Client: The target is a sugar 3,4-ketoisomerase QdtA cupin domain-containing protein from Adhaeribacter: MLEPRIWEPEPVLFAADFAGDKNRGYLVSTQQAANLPFTIRRVFWSFGMREDLNKGEHAHRLDQKILVALQGQVVIQTETTQIRQFNLDSPFQALYVPALCWIKLRYSPASILLAFSSTDYAEADYIRNYAEFKQLRQLRNL

The starting design is a 79-residue minibinder: GEERRELFEIAESIADRLLENPSSEDRQVYLIQFAIIAAMFLKEVGVENAEFELSPNSDNFPEELREVMEQLRELLESQ

Co-folded model of the target and the binder:
């Protein structure tokens, strides 16, 4: 039995094994699913993004995400108080992205990104203007 | 090949369980399992550029899921 995780208000890499394998079976990650910090409201997956395209370029007011690179490499730049860079290149690790975290993503060719979101889609939840993002964080003393 | 058909059949089985309107705990497990298996299937058939999204709490979720499964079946049969 896994112990409950304490989720940080900052982006964090954590060990995850959602994918399984031939030897362990593809449906073995039930306990890890139970330990997620939120109920999944959206599941999103992307394939073969061009390496020279920046994806993201936004933050969310409320939405939280868990990101897994099932194949290839996805480089994720996050900004909260500080700018950090995470390199997702293994299906055995995941990145938690909290609300009010600005993200930029760059995909390798043939990469596969799996994402879980904590909220339904709502355009009002997006912050697409960087200056607005910085102002909001400042107003909330973040 | 044989691996892509196996992945499709697993995805179909999980989709059937999701359409049975399971408990919220079971739904979360099945969703994660489905997402992973579908991604592996799409990798196996060689999809190069695609984005897929499911909204399990939407009133449209059964239709969304059936539509995804129809797309997967078409890909399986075109290979």
């Amino acid at each position: 039995m896994l112990e409950p995780r304490i989720w940080e208000p900052e982006p964090v890499l954590f060990a995850a094994d959602f994918a399984g394998d031939k030897n362990r079976g593809y449906l073995v990650s039930t306990q890890q699913a139970a330990n997620l910090p939120f109920t999944i409201r959206r599941v999103f997956w992307s394939f073969g993004m061009r390496e020279d395209l920046n994806k993201g370029e936004h933050a969310h007011r409320l939405d939280q995400k868990i990101l897994v690179a099932l194949q290839g490499q996805v480089v994720i730049q996050t900004e909260t108080t500080q700018i950090r860079q995470f390199n997702l290149d293994s299906p055995f690790q995941a990145l938690y992205v909290p609300a009010l975290c600005w993200i930029k993503l760059r995909y390798s060719p043939a990469s596969i990104l799996l994402a879980f979101s904590s909220t339904d889609y709502a355009e009002a939840d997006y912050i697409r203007n960087y200056a607005e993002f910085k102002q909001l964080r400042q107003l909330r003393n973040l | 090949g044989e691996e892509r058909r196996e992945l499709f059949e697993i995805a179909e089985s999980i989709a059937d369980r999701l359409l049975e309107n399971p408990s919220s705990e079971d739904r979360q497990v099945y969703l994660i399992q489905f997402a992973i298996i579908a991604a592996m299937f799409l990798k196996e058939v060689g999809v190069e550029n695609a984005e897929f999204e499911l909204s399990p709490n939407s009133d449209n979720f059964p239709e969304e899921l059936r539509e995804v499964m129809e797309q997967l079946r078409e890909l399986l049969e075109s290979q």

Where do they meet?

Consultant: The binder's second helix lies against a largely hydrophobic target surface including Phe18, Ile40, Trp45 and Phe116. A binder strand pairs with the target's backbone at Val43, Trp45 and Phe47. All structures and changes in binding here are computed, not measured.

Client: The starting design is our first parent. One variant changes binder Leu7 to Ile, Leu31 to His, Glu51 to Tyr and Glu53 to Asp. On the target, Leu7 touches Tyr26, Leu31 meets Ile40 and Val43, Glu51 touches Ser46, and Glu53 salt-bridges Arg42. Is this an upgrade for binding?

Consultant: No, it's a large predicted downgrade, with no reliable pose. Polar histidine may suit the hydrophobic patch poorly, but no substitution can be singled out.

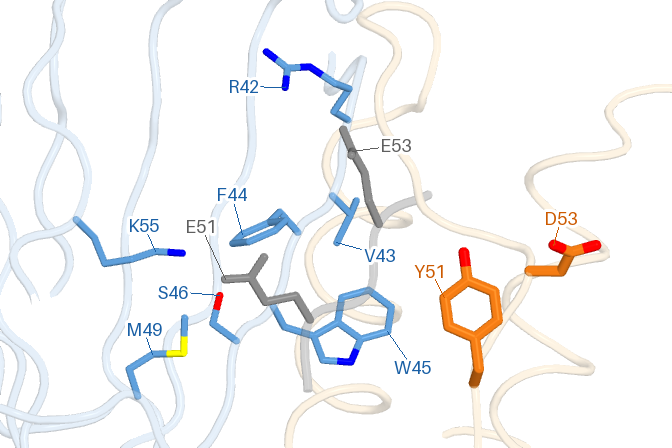
Glu51 to Tyr and Glu53 to Asp, overlaid on the parent's pose near target Arg42 and Ser46, with old side chains gray, new ones orange and target residues blue. The close-ups each come from a single predicted structure, whose polar contacts are dashed; a bond that most other predictions lack is treated as absent in the text.

Client: Binder Gln28 hydrogen-bonds to the target backbone at Ala33, Phe38 and Ile40. How does Gln28 to Arg change affinity?

Consultant: It is predicted to lower it. Arginine finds no lasting contact, suggesting that the shorter amide fits those backbone groups better.

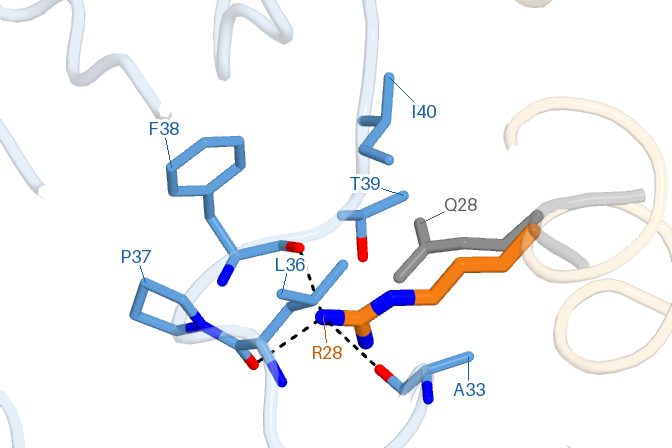
Gln28 to Arg near target Ala33, Phe38 and Ile40.

Client: Binder Gln33 rests against target Leu27. Is Gln33 to Glu harmful or helpful to the complex?

Consultant: Helpful, by prediction, and this becomes the parent. Glutamate only grazes target Leu27 and Val28, so the contacts don't explain the gain.

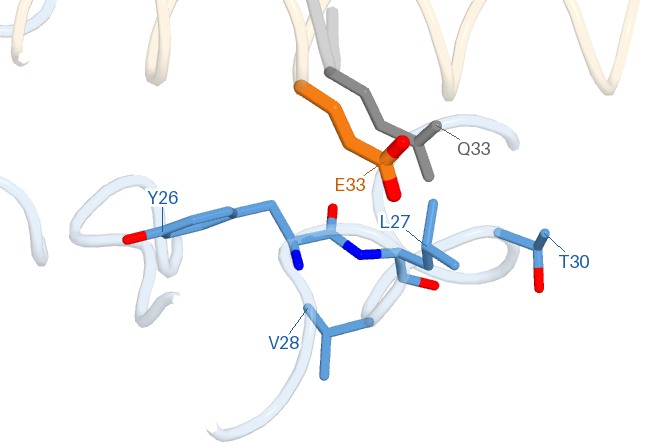
Gln33 to Glu beside target Leu27 and Val28.

Client: Binder Glu53 pairs with target Arg42 and touches Phe44. Explain what Glu53 to Lys does to binding.

Consultant: It greatly impairs predicted binding. The Phe44 contact survives, but the Arg42 salt bridge goes, as does one between binder Glu51 and target Lys55. A positive charge beside arginine is probably unfavorable.

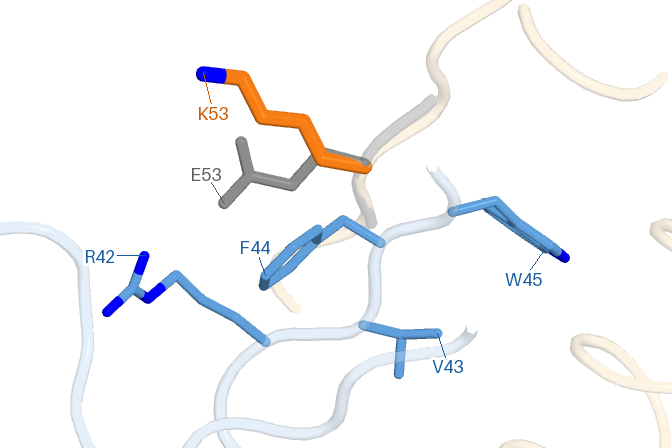
Glu53 to Lys near target Arg42 and Phe44.

Client: Is Glu33 to Ile, where the binder brushes target Leu27 and Val28, an upgrade over the parent?

Consultant: No, it's a large computed downgrade. Isoleucine settles against target Val28, but binder Gln28 loses its bond to target Phe38, and binder Phe34 leaves target Trp45. The branched side chain may shift the helix.

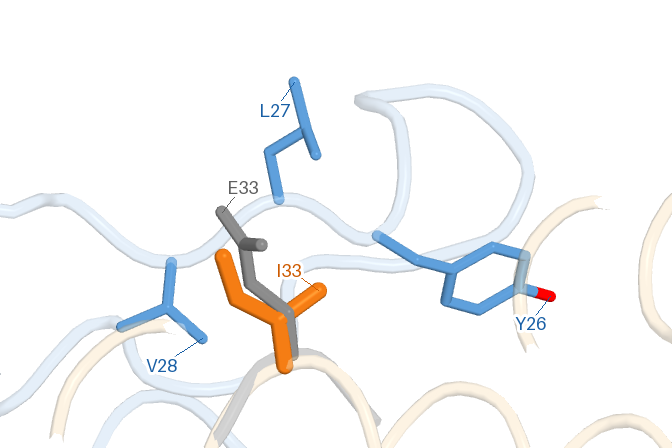
Glu33 to Ile beside target Tyr26, Leu27 and Val28.

Client: Binder Glu6 has no stable target contact. How does Glu6 to Asp change affinity?

Consultant: Predicted affinity falls. Aspartate makes no stable contact either. Elsewhere, binder Glu33 gains a hydrogen bond to target Val28, while binder Glu51 loses its bridge to target Lys55. Aspartate's weaker helix preference might be responsible.

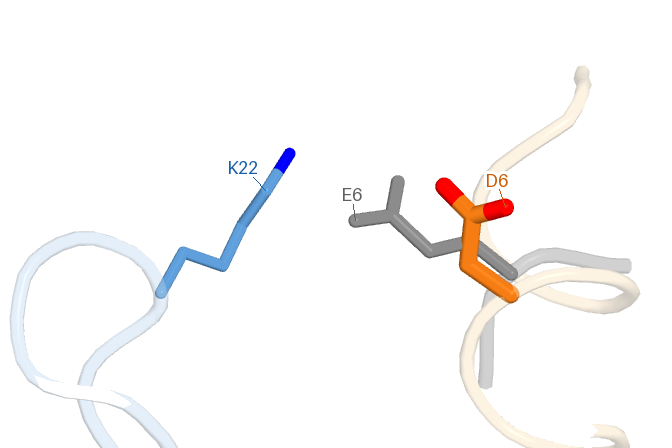
Glu6 to Asp near target Lys22.

Client: Consider binder Glu3 to Gln, Val29 to Thr, Ile32 to Pro and Glu48 to Val. Both glutamates merely skim the target, Val29 touches its Thr30 and Ala33, and Ile32 nestles among its Phe18, Ala33, Ile40 and Phe116. Harmful or helpful?

Consultant: Very harmful in the prediction, which gives no dependable pose. Proline probably disrupts the helix and its hydrophobic packing, though the other substitutions may contribute.

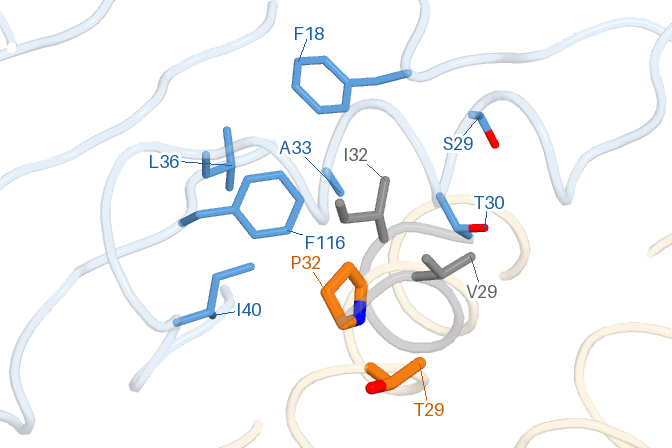
Ile32 to Pro and Val29 to Thr near target Phe18, Thr30 and Ile40.

Client: Binder Ala39 lightly contacts target Trp45, Phe47, Leu70 and Ile112. What does Ala39 to Gly do to binding?

Consultant: It greatly enhances predicted binding and is carried forward. Glycine itself makes little contact, but binder Ile36 gains target Ala19 and Leu114, and binder Ala50 gains target Phe47. Removing the methyl may let the helix settle closer, although binder Val29 and Lys43 lose some contacts.

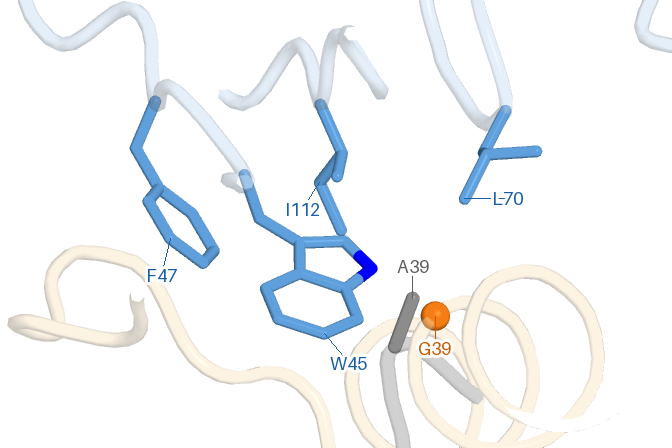
Ala39 to Gly near target Trp45, Phe47, Leu70 and Ile112.

Client: Binder Lys43 leans on target Gln71. Is Lys43 to Arg an upgrade?

Consultant: No, it's a predicted sideways move, so lysine stays. Arginine keeps that contact and adds a hydrogen bond to target Leu70's backbone, apparently for little net benefit.

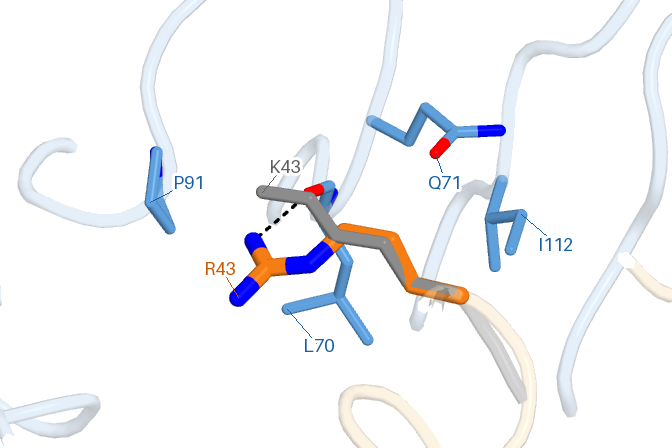
Lys43 to Arg beside target Leu70 and Gln71.

Client: Take binder Ile32 to Ala, Glu33 to Phe, Phe52 to Tyr and Asn57 to Asp. In order, the old residues touch the target's Phe18 and Ile40 patch, Leu27 and Val28, Trp45 and Phe47, and Arg41. How does affinity change?

Consultant: It is expected to drop sharply, and no convincing pose emerges. Alanine probably underfills the space Ile32 occupies, but its effect isn't isolated.

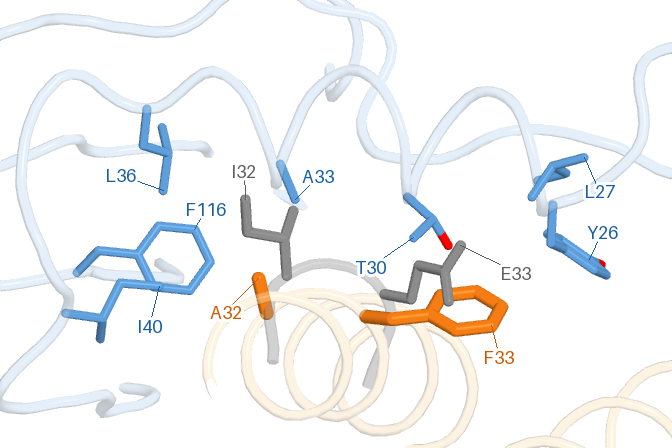
Ile32 to Ala and Glu33 to Phe near target Leu27, Ile40 and Phe116.

Client: Another variant has binder Glu6 to Ala, Leu7 to Met, Phe34 to Gly and Ile36 to His. In this parent, Glu6 salt-bridges target Lys22, Leu7 touches target Tyr26, Phe34 meets target Trp45, and Ile36 contacts target Phe18, Ala19 and Leu114. Harmful or helpful?

Consultant: Very harmful, as modelled. Met7 keeps its contact, while Ala6 and Gly34 lose theirs. His36 meets target Phe18, Leu70 and Phe92 and hydrogen-bonds to Pro91's backbone. Lost aromatic packing and a polar ring in hydrophobic surroundings could both contribute.

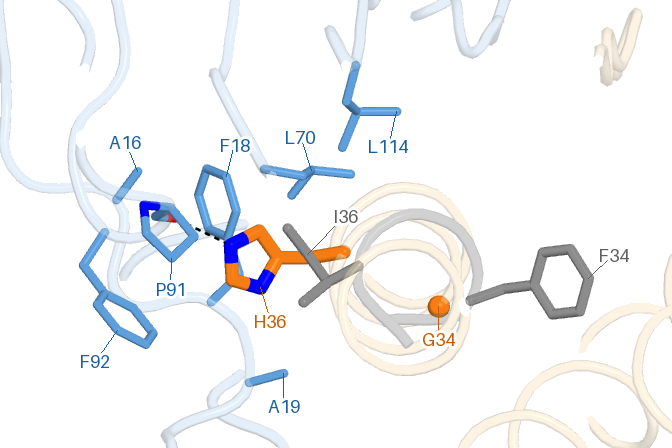
Ile36 to His and Phe34 to Gly, with target Phe18, Leu70, Pro91 and Phe92.

Client: Now binder Ile10 to Glu, Ala35 to Gly, Leu42 to Gly and Val47 to Ile. On the target, Ile10 touches Tyr26, Ala35 touches Leu114 and Phe116 and hydrogen-bonds to Trp45, Leu42 meets Trp45, and Val47 meets Phe47. Explain the effect on binding.

Consultant: Together they enhance predicted binding, giving a new parent. Gly35 keeps its backbone bond, Ile47 retains target Phe47, Gly42 just brushes that ring, and Glu10 has no lasting contact. Binder Gln28, Leu31 and Lys43 gain packing, while the first helix loses contacts with target Tyr26. Smaller residues may seat the second helix better, but credit belongs to the set.

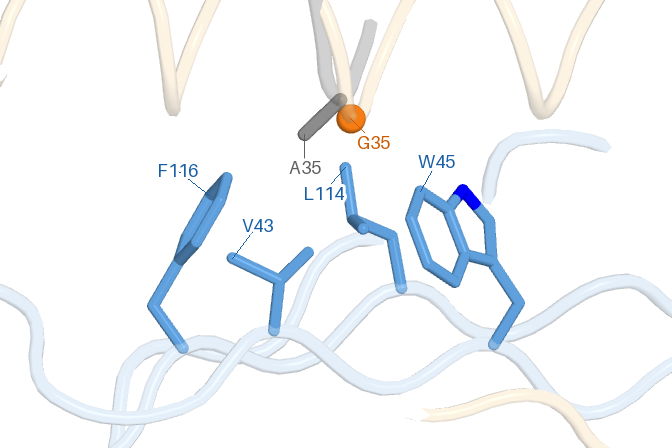
Ala35 to Gly near target Trp45, Leu114 and Phe116.

Client: Binder Met40 touches target Leu70. Is Met40 to Tyr an upgrade?

Consultant: No, the prediction is a sideways move, and methionine stays. Tyrosine reaches target Tyr26 as well as Leu70, so either bulky side chain seems to fit.

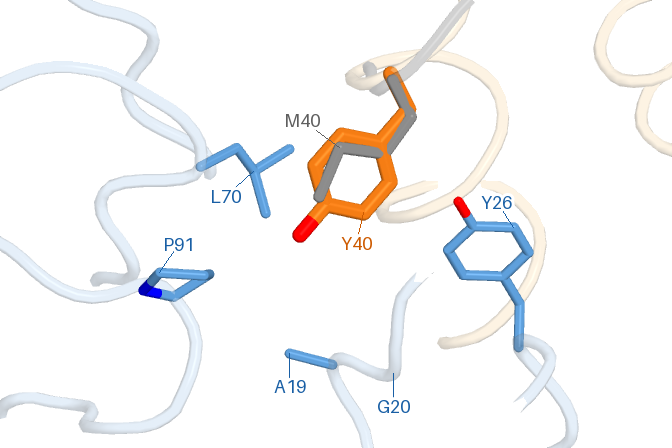
Met40 to Tyr near target Tyr26 and Leu70.

Client: Binder Ser55, in a loop, grazes target Arg41 and Arg42. How does Ser55 to Glu change affinity?

Consultant: It is expected to leave it about unchanged, so serine remains. Glutamate lies against Arg42 without forming a salt bridge, perhaps why the charge adds little.

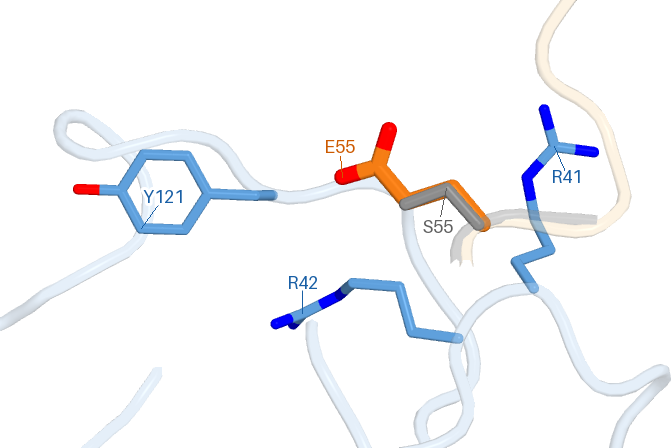
Ser55 to Glu beside target Arg41 and Arg42.

Client: What about binder Ile36 to Thr, Gly42 to Asp, Ile47 to Leu and Asn57 to His? Ile36 contacts target Phe18, Ala19 and Tyr26, Gly42 and Ile47 adjoin target Phe47, and Asn57 touches target Arg41. Harmful or helpful?

Consultant: Predicted to be very harmful, with no trustworthy pose. Polar threonine and charged aspartate may suit those aromatic surfaces poorly, though their effects can't be separated from the rest.

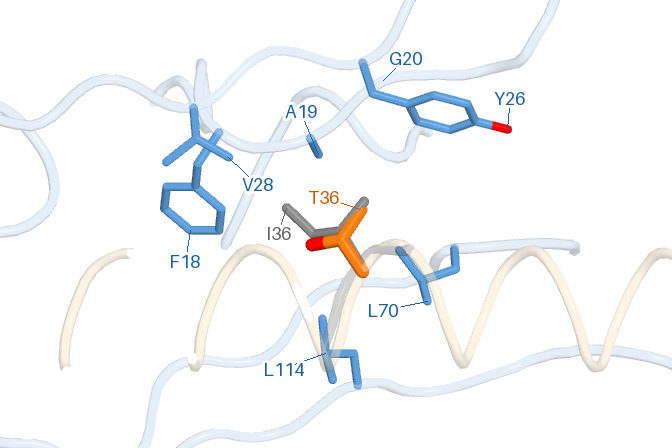
Ile36 to Thr near target Phe18, Ala19 and Tyr26.

Client: Consider binder Gln28 to Glu, Ile32 to Val, Asn49 to Ser and Phe52 to Ser. Gln28 bonds to the target backbone, Ile32 fills its hydrophobic patch, Asn49 pairs with target Phe47, and Phe52 lies against target Trp45 and Phe47. What happens to binding?

Consultant: Predicted binding is severely impaired, and the pose is uncertain. Glutamate lacks glutamine's hydrogen-bond donor, while Val32 and Ser52 offer less hydrophobic surface. Any of these could matter.

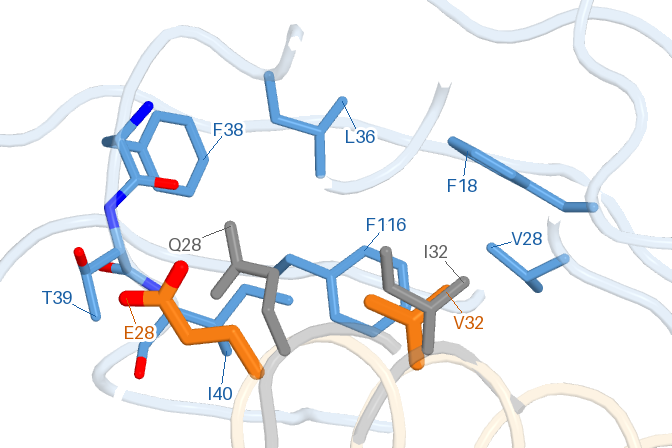
Ile32 to Val and Gln28 to Glu, overlaid on the parent's pose near target Phe18, Phe38 and Ile40.

Client: Binder Glu6 has no persistent target partner in this parent. Is Glu6 to Arg an upgrade?

Consultant: No, it's a computed sideways move and isn't kept. Arginine finds no partner either. Both residues favor helices, which may distinguish them from aspartate here.

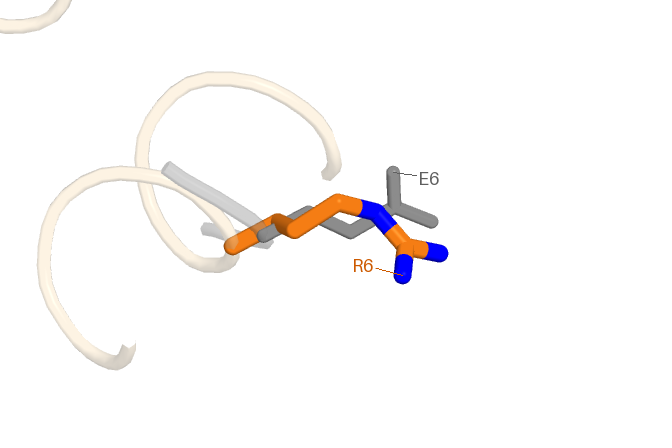
Glu6 to Arg, with no target residue close enough to draw.

Client: Binder Glu53 salt-bridges target Arg42 and touches Phe44. How does Glu53 to Asp alone change affinity?

Consultant: Predicted affinity is about the same, so glutamate stays. Aspartate preserves both interactions. Given lysine's result, charge seems to matter more than length.

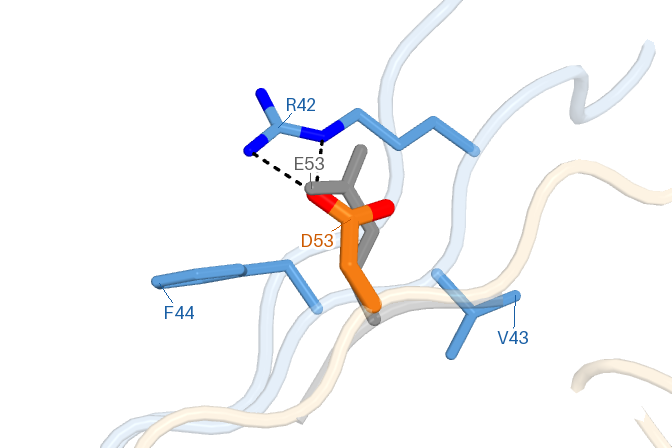
Glu53 to Asp near target Arg42 and Phe44.

Client: Which design comes out best overall?

Consultant: This one: GEERRELFEEAESIADRLLENPSSEDRQVYLIEFGIIAGMFGKEVGIENAEFELSPNSDNFPEELREVMEQLRELLESQ

It carries Ile10 to Glu, Gln33 to Glu, Ala35 to Gly, Ala39 to Gly, Leu42 to Gly and Val47 to Ile. Its predicted binding is far better than the starting design's, and its interface is modelled confidently.

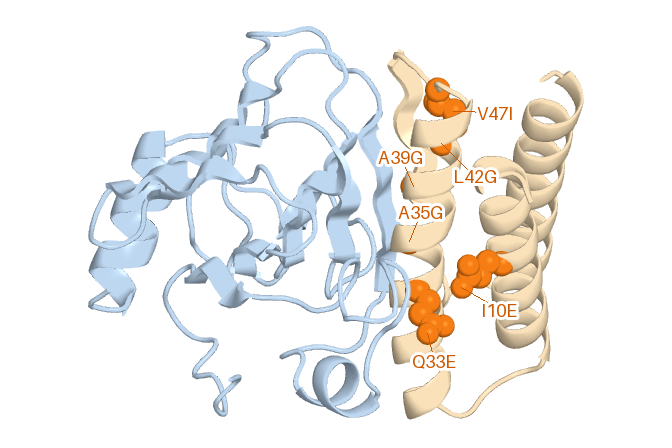
The final complex, with the target pale blue, the binder pale orange and side chains that differ from the start as orange spheres.

Client: What does this target want from a binder?

Consultant: The predictions favor a closely fitting helix beside a paired strand. On the binder's helix, they favor Gln28's amide against the target backbone, glutamate over glutamine or isoleucine at 33, and glycine at 39. Hydrophobic Leu31, Ile32, Phe34 and Ile36 cover the target's nonpolar surface, though support for them, as for Gly35 and Gly42, comes only from contacts and combined substitutions.

On the binder's strand, they favor backbone pairing with target Val43, Trp45 and Phe47, an aromatic Phe52 against those two rings, and an acidic residue at 53 facing target Arg42.

They argue against arginine at 28, lysine at 53 and aspartate at 6, and more tentatively against proline in the contact helix or polar replacements for its hydrophobic residues. Extra contacts alone, as at binder positions 40, 43 and 55, need not improve predicted binding.